Q: How does the starting minibinder sit on its target, a protein-tyrosine-phosphatase from Rachicladosporium?

Target: MGWVDPIPRAPGLHLGGLWALYQPQLMAAANITHVLSVIDFSLYTLNGSEDFLKAQQYTHMIIHIEDDPNENLLQHFEAMTEFIDRGLREGTGVFVHCAMGKSRSAAAAVAYLVWKENVDRDVALAWVCEGRPVCGPNLGFMEQLDVWSRMLKVDVGPERREVYDTWEKGRFRGTAHEWEAREVKARL

Starting design: NILEEFFGGSDSLVEQAQKLLARLAKKYFGAKFSEGEIKEVKRLKEKLRKDKEFAKIFIEIAKKIL

Predicted structure:
Amino acid sequence: MGWVDPIPRAPGLHLGGLWALYQPQLMAAANITHVLSVIDFSLYTLNGSEDFLKAQQYTHMIIHIEDDPNENLLQHFEAMTEFIDRGLREGTGVFVHCAMGKSRSAAAAVAYLVWKENVDRDVALAWVCEGRPVCGPNLGFMEQLDVWSRMLKVDVGPERREVYDTWEKGRFRGTAHEWEAREVKARL
Amino acid sequence: NILEEFFGGSDSLVEQAQKLLARLAKKYFGAKFSEGEIKEVKRLKEKLRKDKEFAKIFIEIAKKIL
């Protein structure tokens, strides 16, 4: 929540929660130049936050989304992974965060590793947890990470779009109880 | 209030921060914590004890997102 945790399998990639943004000594020690925020609130409604963040001069991407299994994060994975990769190719640090650094930011990091290292989501999640053990995307984001893996197995263009469109049209939405029941059924 | 500031020193500040941490952990981690979630809560409790400036920032932001 208040750390800039390095991900050993992706040198320069760091994960954390919201409070790490307000610890400039930690951000500077990690050489952070790029920030990816995956949050459901405005950073600029926090008192003094706008001026403070602008003074740091980060290259800053913000995705507004709740930590909710019914949310569509998959639509953002390509843009998020491209943003992370650009920051890392510059030889600098990238910080990816949400509120607690558990679900939304972990999903972005897993999506990056699935794309970059050509591994399945569970391997990528294990690698993310080596750096930040609290990480665990919600059940809906876990399903979307499987779809992302399937999309990456086909060429960019109409075929990949078809994998996404098929998922989007038929995707499950439900209550917390229904998501839990769905997860239990899938394990059987 | 001068008396509130005097008696609301680091111990009171840390207690307030740790109560807010418990609320955040319950909200975002649920009723049962994984090993990783327990580790994160323990690490954060210690930081709140050791770093009063962080504890003040933690309280301010925690109140806004709870």

A: All structures and outcomes here are computed predictions, untested by experiment. The binder uses three helices. Its L24, F54, F58, I61 and I65 surround target W19, while Y28 and F29 cover target M100. In helix 2, E37 and E40 form salt bridges with target K102 and R132, and R43, L44 and K47 lie against target W3.

Q: What happens with L24N and Y28I in helix 1?

A: Predicted binding is much weaker. Polar N24 loses leucine's contact with target W19, and I28 keeps target M100 but trades A99 for M1. Reduced hydrophobic coverage is a plausible cause, though either replacement could be responsible.

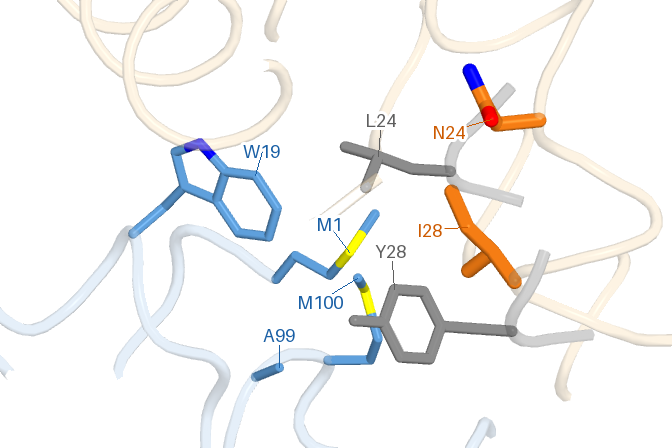
L24N and Y28I near target M1, W19, A99 and M100, with old side chains gray, new ones orange and target residues blue. The close-ups each come from a single predicted structure, whose polar contacts are dashed; the description keeps to bonds found in a majority of the models.

Q: And R43K in helix 2?

A: Predicted binding is stronger, making this candidate the incumbent, the best design so far. Lysine gives up the salt bridge to target D5, stays against W3 and hydrogen-bonds to the G2 backbone. The slimmer side chain may fit better beside the target's N-terminus.

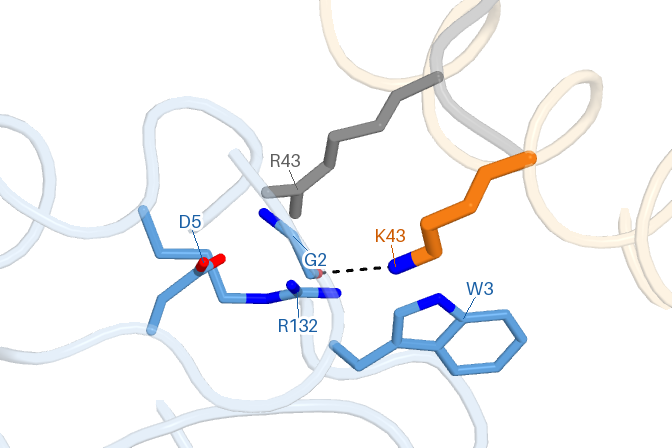
R43K beside target G2, W3, D5 and R132.

Q: What about adding L44M in helix 2 and I57Q in helix 3?

A: The pair strengthens predicted binding, and both carry forward. M44 touches target M1 and W3, where leucine touched W3, W19 and M100. Q57 rests on target Y22 as isoleucine did. Flexible methionine may suit the N-terminal loop, but its contribution is not isolated.

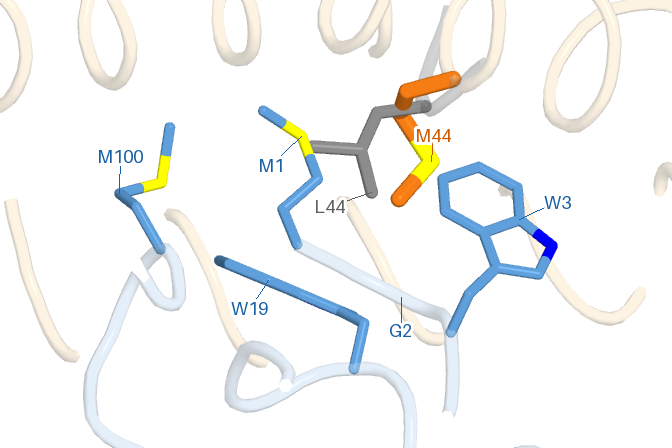
L44M among target M1, G2, W3, W19 and M100.

Q: Does K45L in helix 2 change anything?

A: Predicted binding is about the same, so the incumbent stays. Neither side chain makes lasting contact with the target, which probably explains why losing the charge matters little.

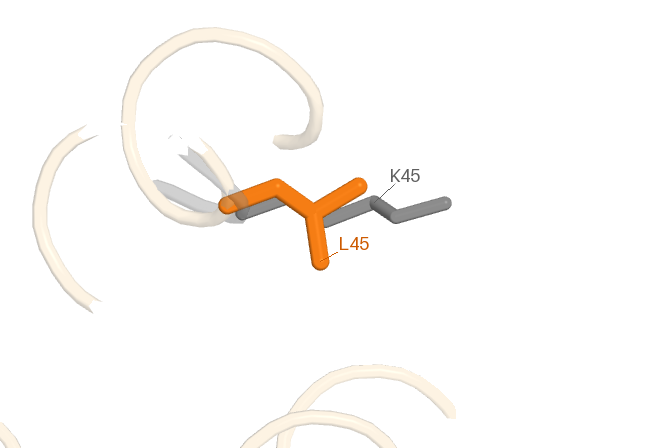
K45L, with no target residue near enough to draw.

Q: How do K43A in helix 2 and F58Y in helix 3 fare?

A: They give weaker predicted binding. Alanine loses lysine's contact with target W3, while tyrosine still lies against target W19. Binder E40 also loses its hydrogen bond to the target M1 backbone. A looser hold on the N-terminus may be the cost.

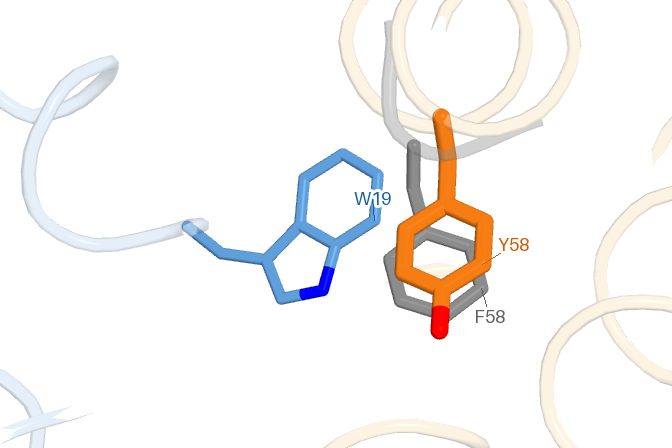
F58Y next to target W19.

Q: And F6I in helix 1?

A: Predicted binding is essentially unchanged, and F6 stays. Neither hydrophobic side chain engages the target steadily.

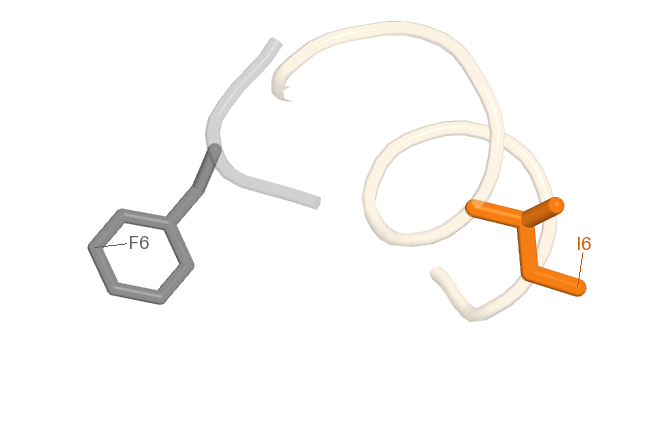
F6I, with the old binder overlaid on the new pose and no target residue close enough to show.

Q: What does E40K in helix 2 do?

A: It makes predicted binding far weaker. Glutamate pairs with target R132, hydrogen-bonds to the M1 backbone and touches V134. With lysine, the binder has no reliable placement, so its contacts are unknown. Putting a positive charge beside that arginine probably turns attraction into repulsion.

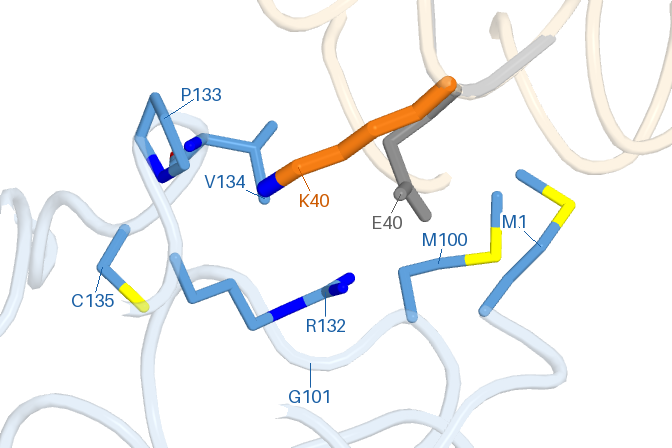
E40K overlaid on the earlier pose, near target M1, R132 and V134.

Q: What about Y28V in helix 1 with M44V in helix 2?

A: Much weaker binding is predicted. V28 keeps target M100 but loses A99, while V44 still meets target M1 and W3. Valine is short and β-branched, so it may fill these spaces poorly and favor the helices less. The two effects cannot be separated.

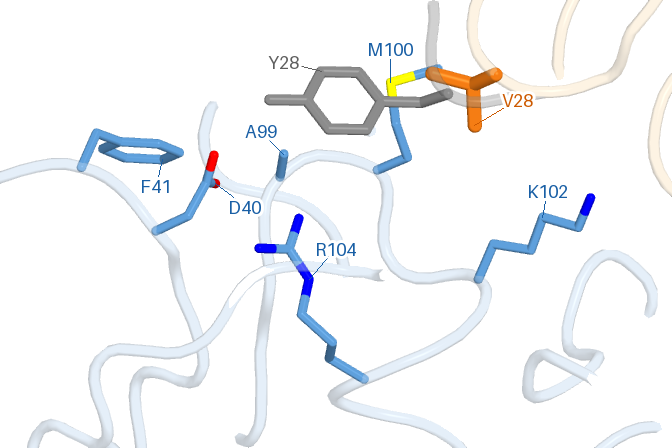
Y28V with target D40, F41, A99, M100, K102 and R104.

Q: And L24Y in helix 1 with F58R in helix 3?

A: This candidate's predicted binding is far weaker. Both original residues lie against target W19, and the altered binder cannot be placed with confidence. Tyrosine may crowd that hydrophobic cluster, or arginine may bring a charge it cannot accommodate.

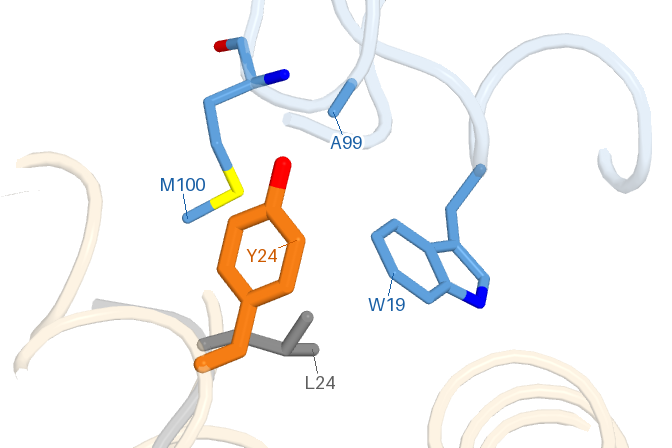
L24Y superimposed on the earlier pose, beside target W19, A99 and M100.

Q: What if those positions take L24I and F58Y?

A: Predicted binding holds level, and the incumbent remains. Both residues keep contact with target W19, and I24 also reaches target M100. Preserving aliphatic and aromatic character seems sufficient. This hints that K43A caused the earlier loss alongside F58Y, without proving it.

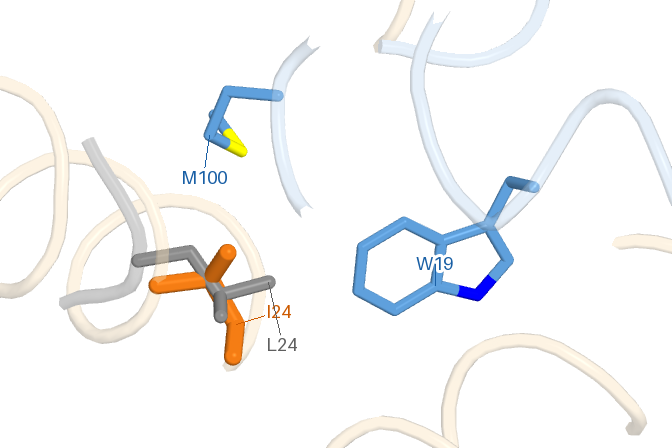
L24I beside target W19 and M100.

Q: How about G36A in helix 2 and I61G in helix 3?

A: Predicted binding becomes stronger, and both join the incumbent. A36 sits against target P133 and V134, where glycine only grazed V134, and alanine generally favors helices. G61, however, merely brushes target L18, W19, Y22 and L46, which isoleucine covered. That loss does not explain a gain, although binder F58 acquires a backbone hydrogen bond with target W19, perhaps because helix 3 settles closer. Neither replacement can take sole credit.

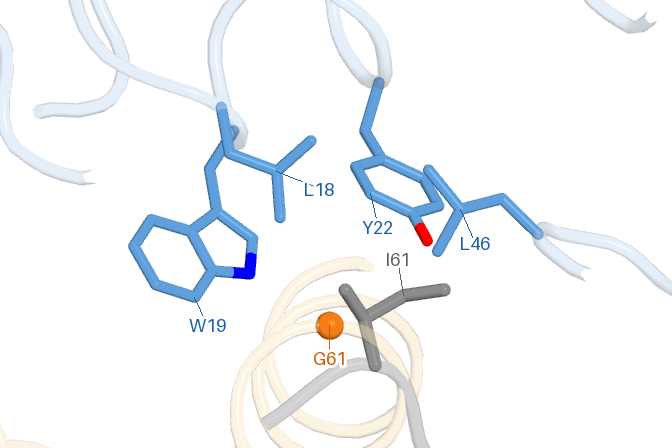
I61G facing target L18, W19, Y22 and L46.

Q: What follows from F29I in helix 1 and E60V in helix 3?

A: Predicted binding weakens. I29 retains target M100 but lacks the ring's reach to M1 and K102. V60 still touches target L46 but cannot make glutamate's hydrogen bond to the N47 backbone. Either loss could matter.

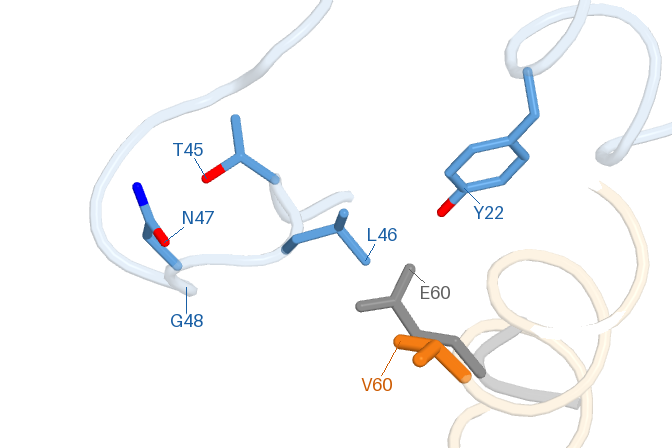
E60V near target Y22, T45, L46, N47 and G48.

Q: And L21R in helix 1 with A36L in helix 2?

A: The result is weaker predicted binding. Charged R21 gives up leucine's contact with target M1, and L36 touches target P133 but no longer V134. Leucine may be too bulky to nestle where alanine does.

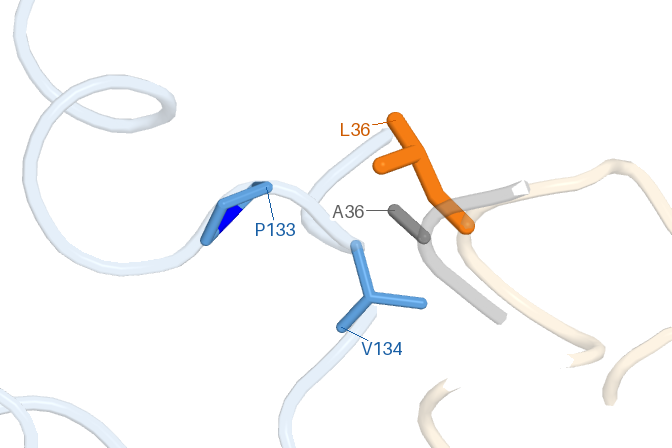
A36L beside target P133 and V134.

Q: What about E40Q in helix 2 with A62G in helix 3?

A: Predicted binding is much weaker. Neutral Q40 stays against target M1 and V134 but loses both the R132 salt bridge and the M1 backbone hydrogen bond. Together with E40K, this suggests the carboxylate matters. G62 grazes target W19 as alanine did, though it could also loosen the helix.

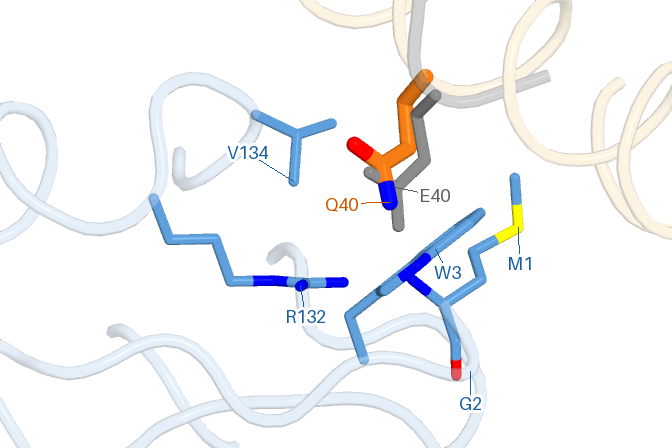
E40Q among target M1, G2, W3, R132 and V134.

Q: How do F54L and A62I, both in helix 3, turn out?

A: They leave predicted binding far weaker. L54 keeps target Q23 but loses W19. I62 now presses against that tryptophan, and binder F58 loses its backbone hydrogen bond to it. The added bulk may shift the helix while failing to replace the aromatic contact.

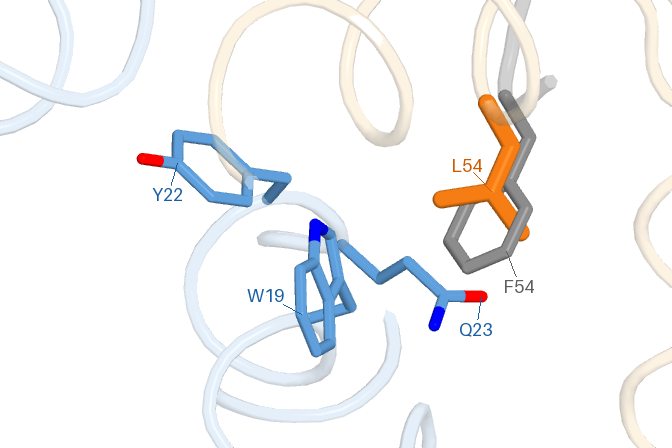
F54L near target W19, Y22 and Q23.

Q: And K43N in helix 2 with E60R in helix 3?

A: Weaker binding is predicted. N43 exchanges contact with target W3 for a hydrogen bond to the M1 backbone. R60 still hydrogen-bonds to target N47 but leaves L46. These polar contacts apparently do not make up for the lost packing.

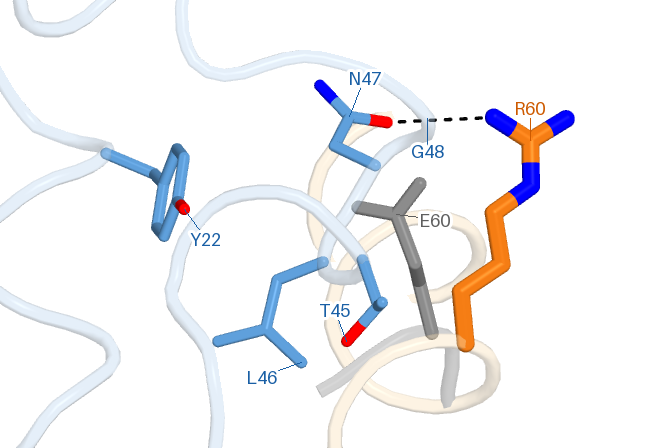
E60R near target Y22, T45, L46, N47 and G48.

Q: What happens with L21V in helix 1 and K64A in helix 3?

A: Predicted binding is similar, so neither is kept. V21 only skims target M1, and A64 trades lysine's hydrogen bond and packing with target T45 for contact with L46. The lost interactions may be minor or offset by new ones.

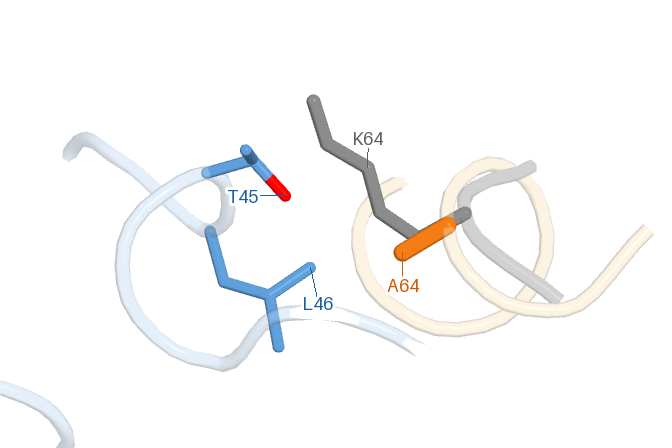
K64A beside target T45 and L46.

Q: Which design is best overall?

A: It is the incumbent carrying R43K, L44M, I57Q, G36A and I61G, with far stronger predicted binding than the start and a confidently modelled interface.

Final design: NILEEFFGGSDSLVEQAQKLLARLAKKYFGAKFSEAEIKEVKKMKEKLRKDKEFAKQFIEGAKKIL

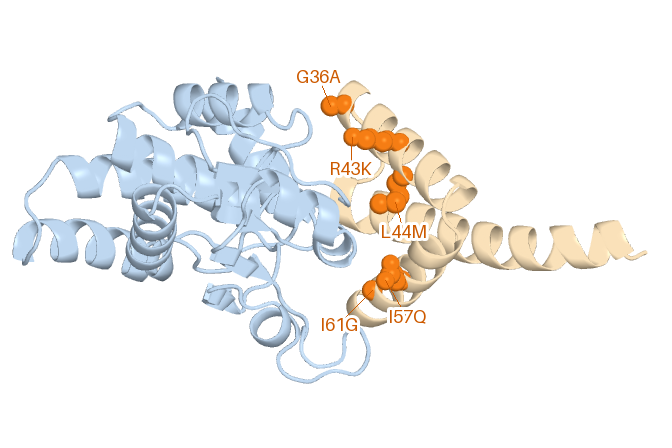
The final complex, with the target pale blue, the binder pale orange and side chains changed from the start as orange spheres.

Q: What does this target want from a binder?

A: The predictions favor glutamate at binder position 40, linking target R132 and the M1 backbone. Around target W19, they favor aliphatic leucine or isoleucine at 24 and aromatic rings at 54 and 58, with further rings at 28 and 29 covering target M100. Binder K43 and M44 suit target W3, and the small pair A36 and G61 is favored together.

They disfavor reversing or removing the charge at 40, shrinking the interface rings, and putting asparagine or arginine into the cluster around target W19. Most of these preferences come from paired replacements, so the firmest predicted lessons are to choose lysine over arginine at 43 and to keep lysine out of position 40.